# Substitutions in a minibinder against a Chryseobacterium peptidylprolyl isomerase

The starting design is a three-helix minibinder of 67 residues that lays its second helix against a peptidylprolyl isomerase from Chryseobacterium.

Starting binder: NIDYSKFSDESKERLKKLRKLAKEFGHKDKSLKELAFFMQIDLSMDEEESEDKKDLMKIIKEILNAN

Target: MKKIFLILSVLPAPFFFSQKKPAPKPETKKESISSDTKPALQLTKEEIDLYNGNFLKFINALKASDRKGMEALLSERAKKMVTDVVFQKLAADIDTGKTFEIIKSGDKPFIDGSRLPMIQYKYADDKAAEPAKVITAVFDKDGKIMGIKPYKTVK

Along binder helix 2, F37, F38, I41 and M45 cover a largely nonpolar surface that includes target M81, F110, V138 and M146. Binder E34 and D42 form salt bridges with target R77 and K149, respectively, while helix 3 rests against target I111.

All structures and outcomes here come from prediction rather than measurement, and real binding may differ. Each variant is made from, and compared with, the best design so far, called the template.

## L43I

Binder L43, in helix 2, has no consistent contact with the target. What happens when it becomes isoleucine?

Result: Predicted binding is about the same, and L43 stays. I43 grazes target I111, and in a shifted pose binder S44 and E47 gain polar contacts with target K108, to no evident benefit.

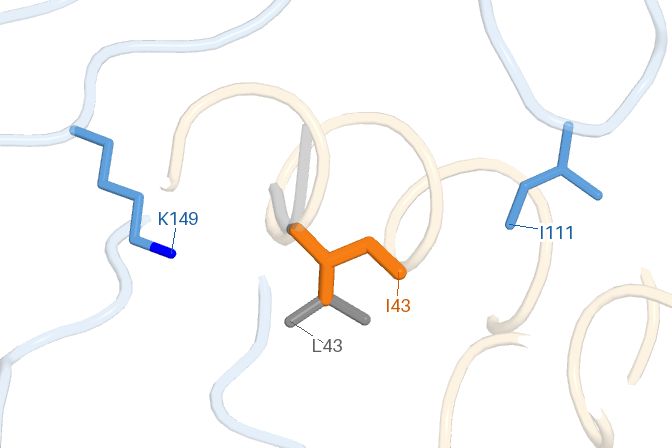
L43I near target I111 and K149, with the old binder overlaid on the new pose, the old side chain gray, the new one orange and target residues blue. Dashes in these pictures mark polar contacts in a single prediction; the description keeps to bonds found in a majority of the models.

## D52A

In helix 3, binder D52 lies against target I7. How does a small, uncharged alanine compare?

Result: The modelled interface is no better or worse, so the template keeps D52. The pose shifts and A52 meets target F17. The acidic group appears dispensable here.

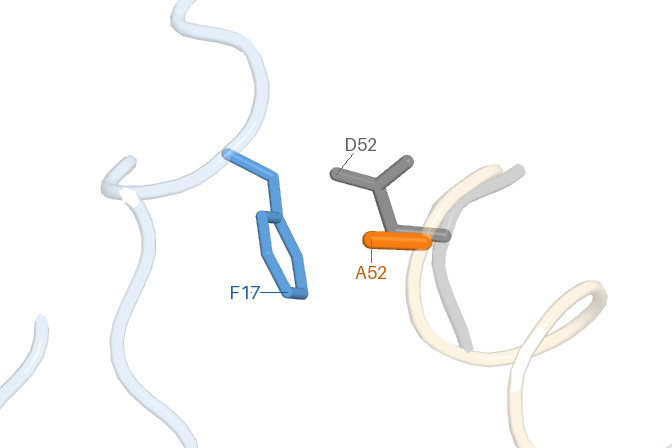
D52A beside target F17, with the old binder overlaid on the new pose.

## Q40M

Binder Q40, in helix 2, touches target F110 and hydrogen-bonds to the backbone of target I111. What follows from exchanging its amide for methionine's thioether?

Result: The substitution is computed to be favorable and enters the template. M40 gives up the hydrogen bond but lies against target F110, I111 and D112. As the pose adjusts, the backbone of binder M45 bonds to target T136, while binder I41 leaves target F110 and L116. A flexible nonpolar chain probably suits the oily F110 and I111 side chains better than an amide does.

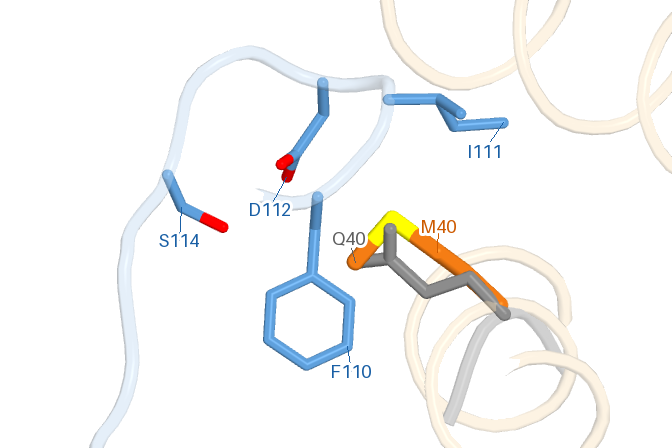
Q40M among target F110, I111 and D112, with the old binder overlaid on the new pose.

## D46I

In the template, binder D46 sits in the loop after helix 2, forming a salt bridge with target K149 and touching target Y151. How does isoleucine fare there?

Result: Predicted binding is weaker, and D46 is retained. I46 still touches target K149 but cannot pair with its charge, and the shifted pose loses the bond from the backbone of binder D42 to that lysine. These polar losses are the likely cost.

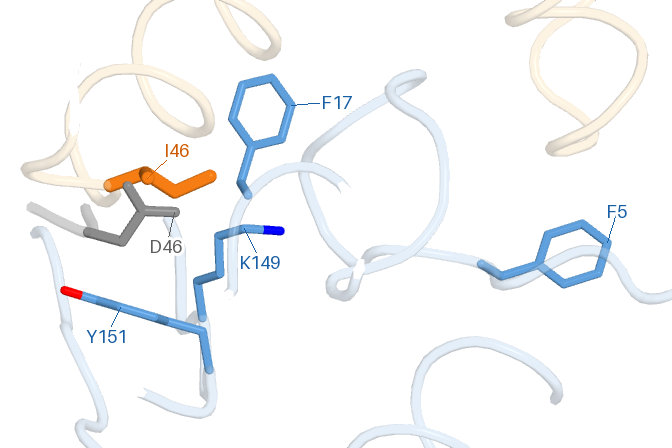
D46I with target F5, F17, K149 and Y151.

## D42Y

Binder D42, in helix 2, touches target I7 and K149, holding the lysine through both a salt bridge and a backbone hydrogen bond. What does tyrosine do in its place?

Result: The modelled interface improves greatly, and Y42 is carried forward. The salt bridge disappears, but Y42 keeps the backbone bond and rests against target K149. In the new pose, binder F25 reaches target T83 and K89, and binder I41 returns to target F110. An aromatic ring can lie along a lysine's hydrocarbon stem, although the gain may owe as much to the repositioning.

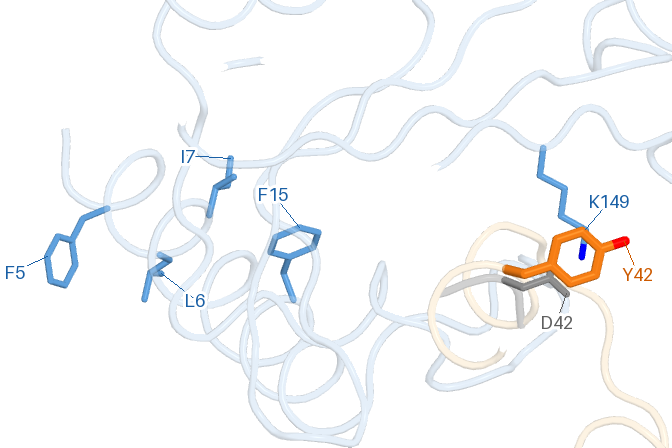
D42Y with target K149, F5, I7 and F15.

## M45Y

Binder M45, at the end of helix 2, nestles among target T136, V138, G147, I148 and K149, with its backbone bonded to T136. What is the effect of tyrosine here?

Result: This variant is predicted to destabilize the complex severely, so M45 stays. Y45 loses target G147 and I148 along with the backbone bond, and binder D46 leaves target Y151 as the pose shifts. A rigid ring probably cannot follow the contour that methionine fits.

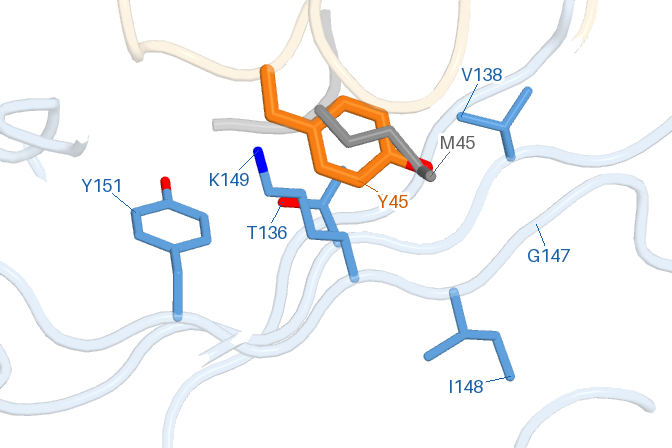
M45Y among target T136, V138, G147, I148 and K149, with the old binder overlaid on the new pose.

## Y42W

Binder Y42 lies against target K149 and bonds to it through the backbone. How does the larger tryptophan compare?

Result: The change is computed to be unfavorable, and the template keeps Y42. W42 makes the same contacts, so they do not explain the difference. Ring size or the tyrosine hydroxyl may matter.

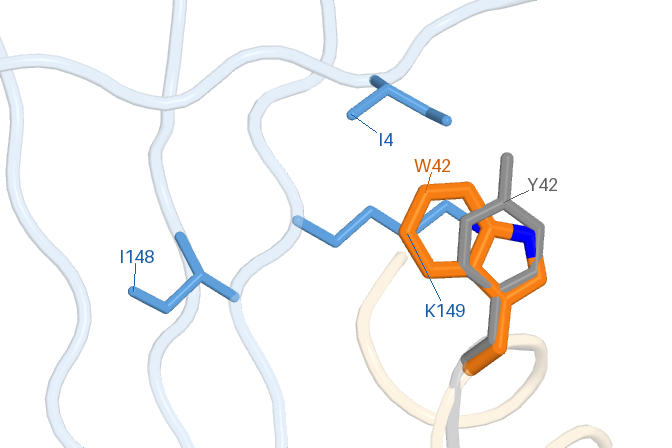
Y42W near target I4, I148 and K149.

## E49F

Binder E49, in the loop between helices 2 and 3, has no lasting target partner. Does phenylalanine change the picture?

Result: Predicted binding is essentially unchanged, and E49 remains. F49 finds no steady partner either, so the ring presumably has little to bury itself against.

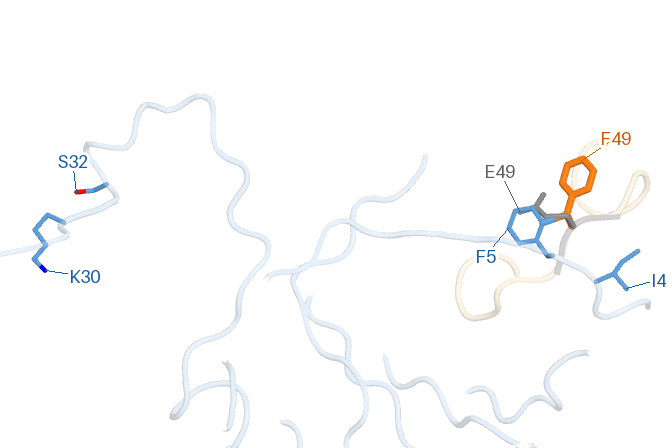
E49F with target I4, F5, K30 and S32.

## K30P

In the loop before helix 2, binder K30 touches target M81 and hydrogen-bonds to the backbone of target K80. What happens with proline?

Result: The substitution is computed to be roughly neutral and is not adopted. P30 keeps the contact with target M81 but lacks the hydrogen bond, which suggests that this bond contributes little.

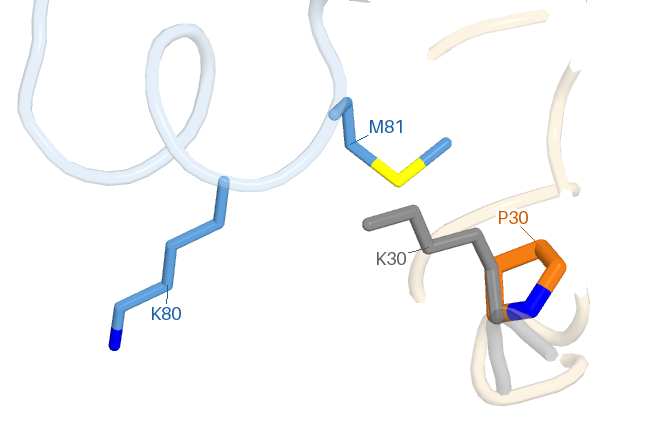
K30P beside target K80 and M81.

## M40Y

Binder M40 spans target F110, I111 and D112. How does this patch respond to tyrosine?

Result: The modelled interface deteriorates sharply, and M40 is kept. Y40 touches target F110 and I111 and bonds to the I111 backbone. Elsewhere, binder E34 loses its salt bridge with target R77, and binder F38 and I41 lose target M146 and V138, respectively. The bulky ring seems to make its own contacts at the expense of the rest of the helix.

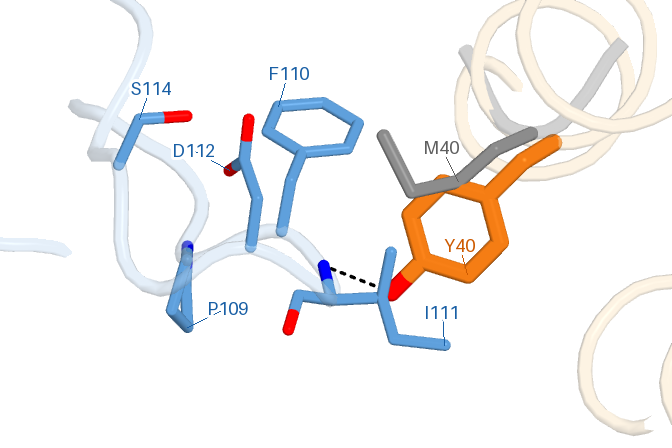
M40Y with target F110, I111 and D112.

## I41L

Binder I41, in helix 2, meets target F110, V138 and M146. Does moving the side chain's branch point, as leucine does, matter?

Result: Predicted binding holds about level, leaving I41 in the template. L41 retains target F110 and M146 but not V138. The site apparently tolerates some variation in shape between nonpolar residues of equal size.

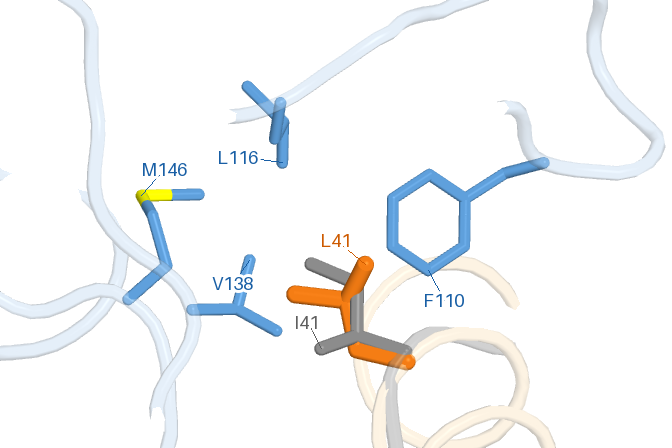
I41L among target F110, L116, V138 and M146.

## E49D

Binder E49 makes no regular contact with the target from its loop. What comes of shortening it to aspartate?

Result: The modelled interface neither improves nor deteriorates appreciably, and the template is unchanged. D49 also lacks a steady contact. Together with E49F, this suggests that the position has little part in recognition.

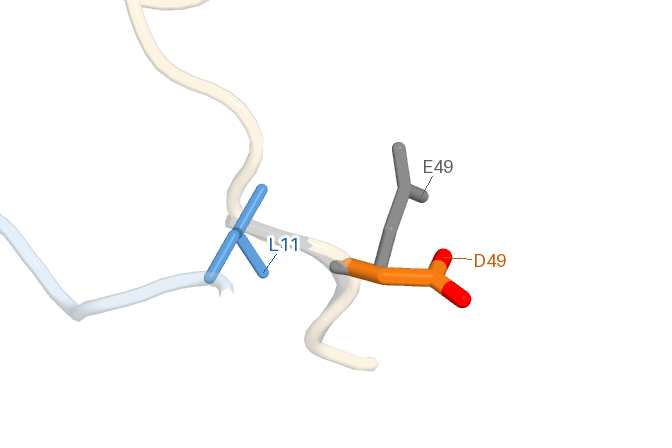
E49D with target L11, the old binder overlaid on the new pose.

## F37Q

Binder F37, in helix 2, rests on target R77 and M146. How does polar glutamine perform in place of the ring?

Result: The variant is predicted to destabilize the complex, so F37 stays. Q37 only brushes target R77. The pose shifts, binder E34 loses its salt bridge, and binder F38 parts from target R77 and A78. The ring probably both covers nonpolar surface and helps seat its neighbors.

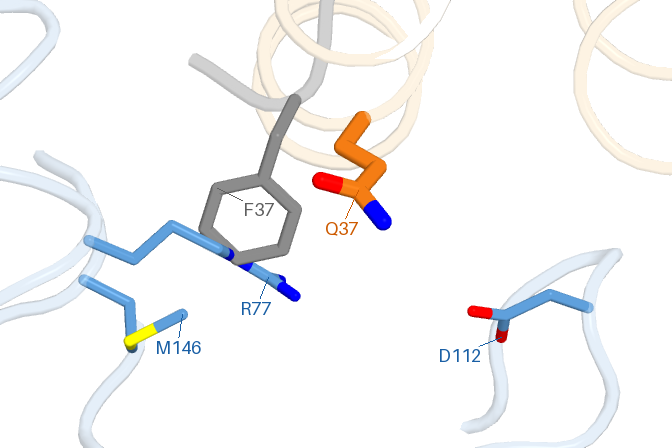
F37Q near target R77, D112 and M146.

## M45F

Binder M45 contacts target T136, V138 and the stretch from G147 to K149. What does phenylalanine, a ring without tyrosine's hydroxyl, do here?

Result: Predicted binding is much weaker, and M45 is retained. F45 keeps target T136 and V138 but trades G147, I148 and K149 for K108 and F110, and the backbone bond to T136 is lost. Since both aromatic variants fare badly, the ring itself is a likelier cause than the hydroxyl.

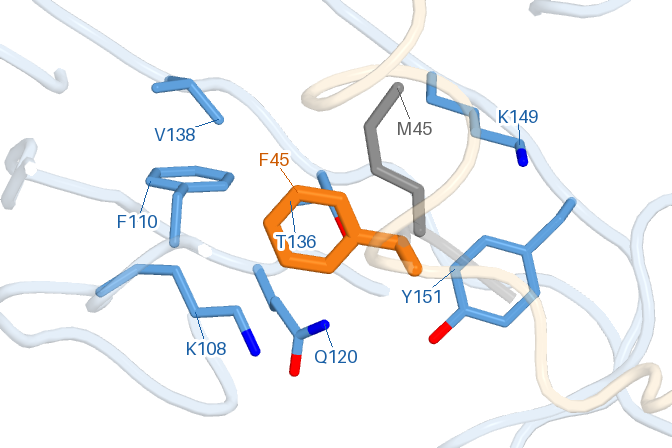
M45F with target K108, F110, T136, V138 and K149, the old binder overlaid on the new pose.

## M40D

Binder M40 presents an uncharged chain to target F110, I111 and D112. What if it becomes a short, acidic aspartate?

Result: The substitution is computed to be strongly unfavorable and is set aside. No reliable pose emerges, so new contacts cannot be assigned. Plausibly, aspartate removes nonpolar coverage while placing a negative charge close to target D112.

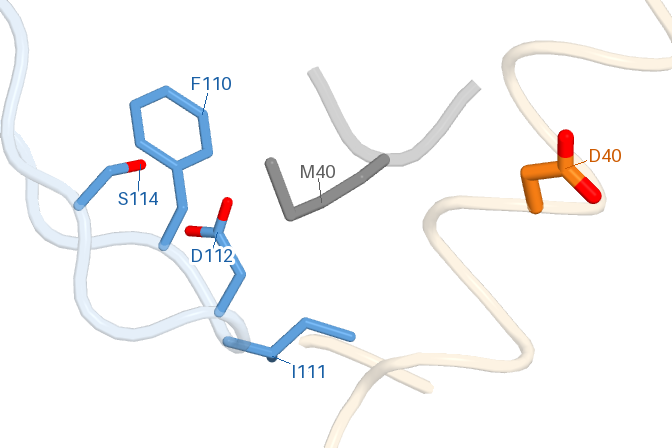
M40D overlaid on the earlier design's pose, with target F110, I111 and D112.

## D46Y

Binder D46 pairs with the charge of target K149 and touches target Y151. How does tyrosine behave at this loop position?

Result: The modelled interface deteriorates greatly, and D46 stays. Y46 touches target A13, F17 and K149, without the salt bridge. In the shifted pose, binder E34, F38 and I41 lose their respective contacts with target R77, M146 and V138. As with isoleucine, added nonpolar surface seems a poor replacement for the charge pair.

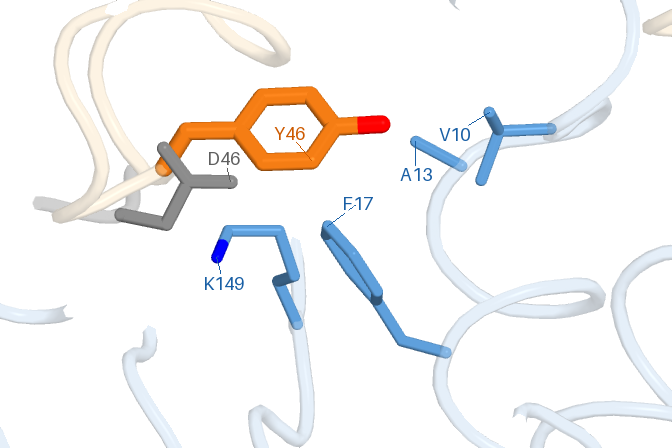
D46Y near target A13, F17 and K149, with the old binder overlaid on the new pose.

## H27F

Binder H27, in the loop after helix 1, touches target M81 and hydrogen-bonds to its backbone. What follows when phenylalanine replaces it?

Result: Predicted binding is stronger, and F27 joins the template. The ring settles on target V86, while binder G26 and K28 form backbone-to-backbone hydrogen bonds with target T83 and M81, respectively. Binder F25 loses target T83 and K89, and binder K30 loses its bond to target K80. The nonpolar contact may position the loop so that its main chain pairs with the target's.

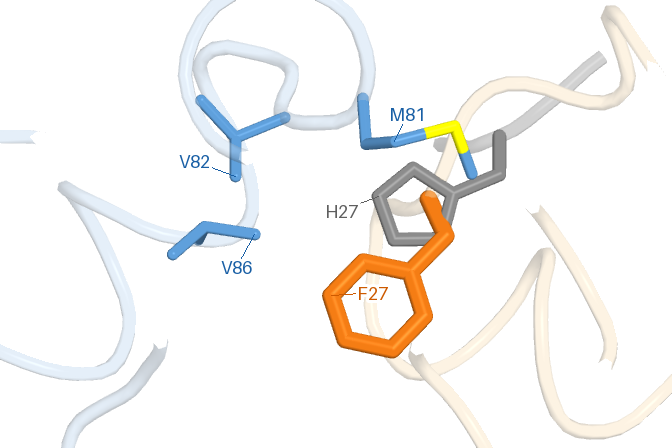
H27F with target M81, V82 and V86, the old binder overlaid on the new pose.

## H27F, Q40M and D42Y together

The best design overall carries these three substitutions. Its interface is modelled with confidence, and its predicted binding is much stronger than that of the starting design.

Final binder: NIDYSKFSDESKERLKKLRKLAKEFGFKDKSLKELAFFMMIYLSMDEEESEDKKDLMKIIKEILNAN

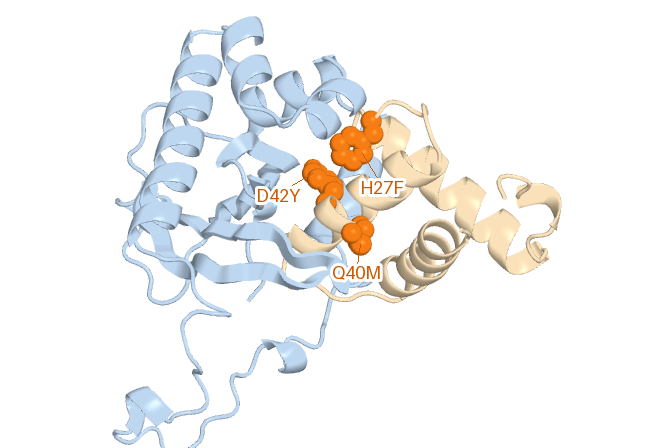
The whole final complex, with the target pale blue, the binder pale orange and the side chains that differ from the start as orange spheres.

## What this target wants from a binder

The predictions favor a helix with a nonpolar face, formed by binder F37, F38, M40, I41 and M45, over the target surface around M81, F110, I111, V138 and M146. Flexible methionine is the best residue tried at binder positions 40 and 45. Position 37 prefers phenylalanine to glutamine, while position 41 accepts isoleucine or leucine.

Around target K149, the predictions favor tyrosine at binder position 42 and aspartate at 46, so two salt bridges to the same lysine need not be equally valuable. At the other end of the helix, binder E34 pairs with target R77, though it is never varied. Phenylalanine is favored at binder position 27, meeting target V86 while the neighboring backbone supplies hydrogen bonds.

The models argue against tyrosine or phenylalanine at binder position 45, tyrosine or aspartate at 40, tryptophan in place of tyrosine at 42, and isoleucine or tyrosine at 46. The substitutions tried at binder positions 30, 43, 49 and 52 make little predicted difference.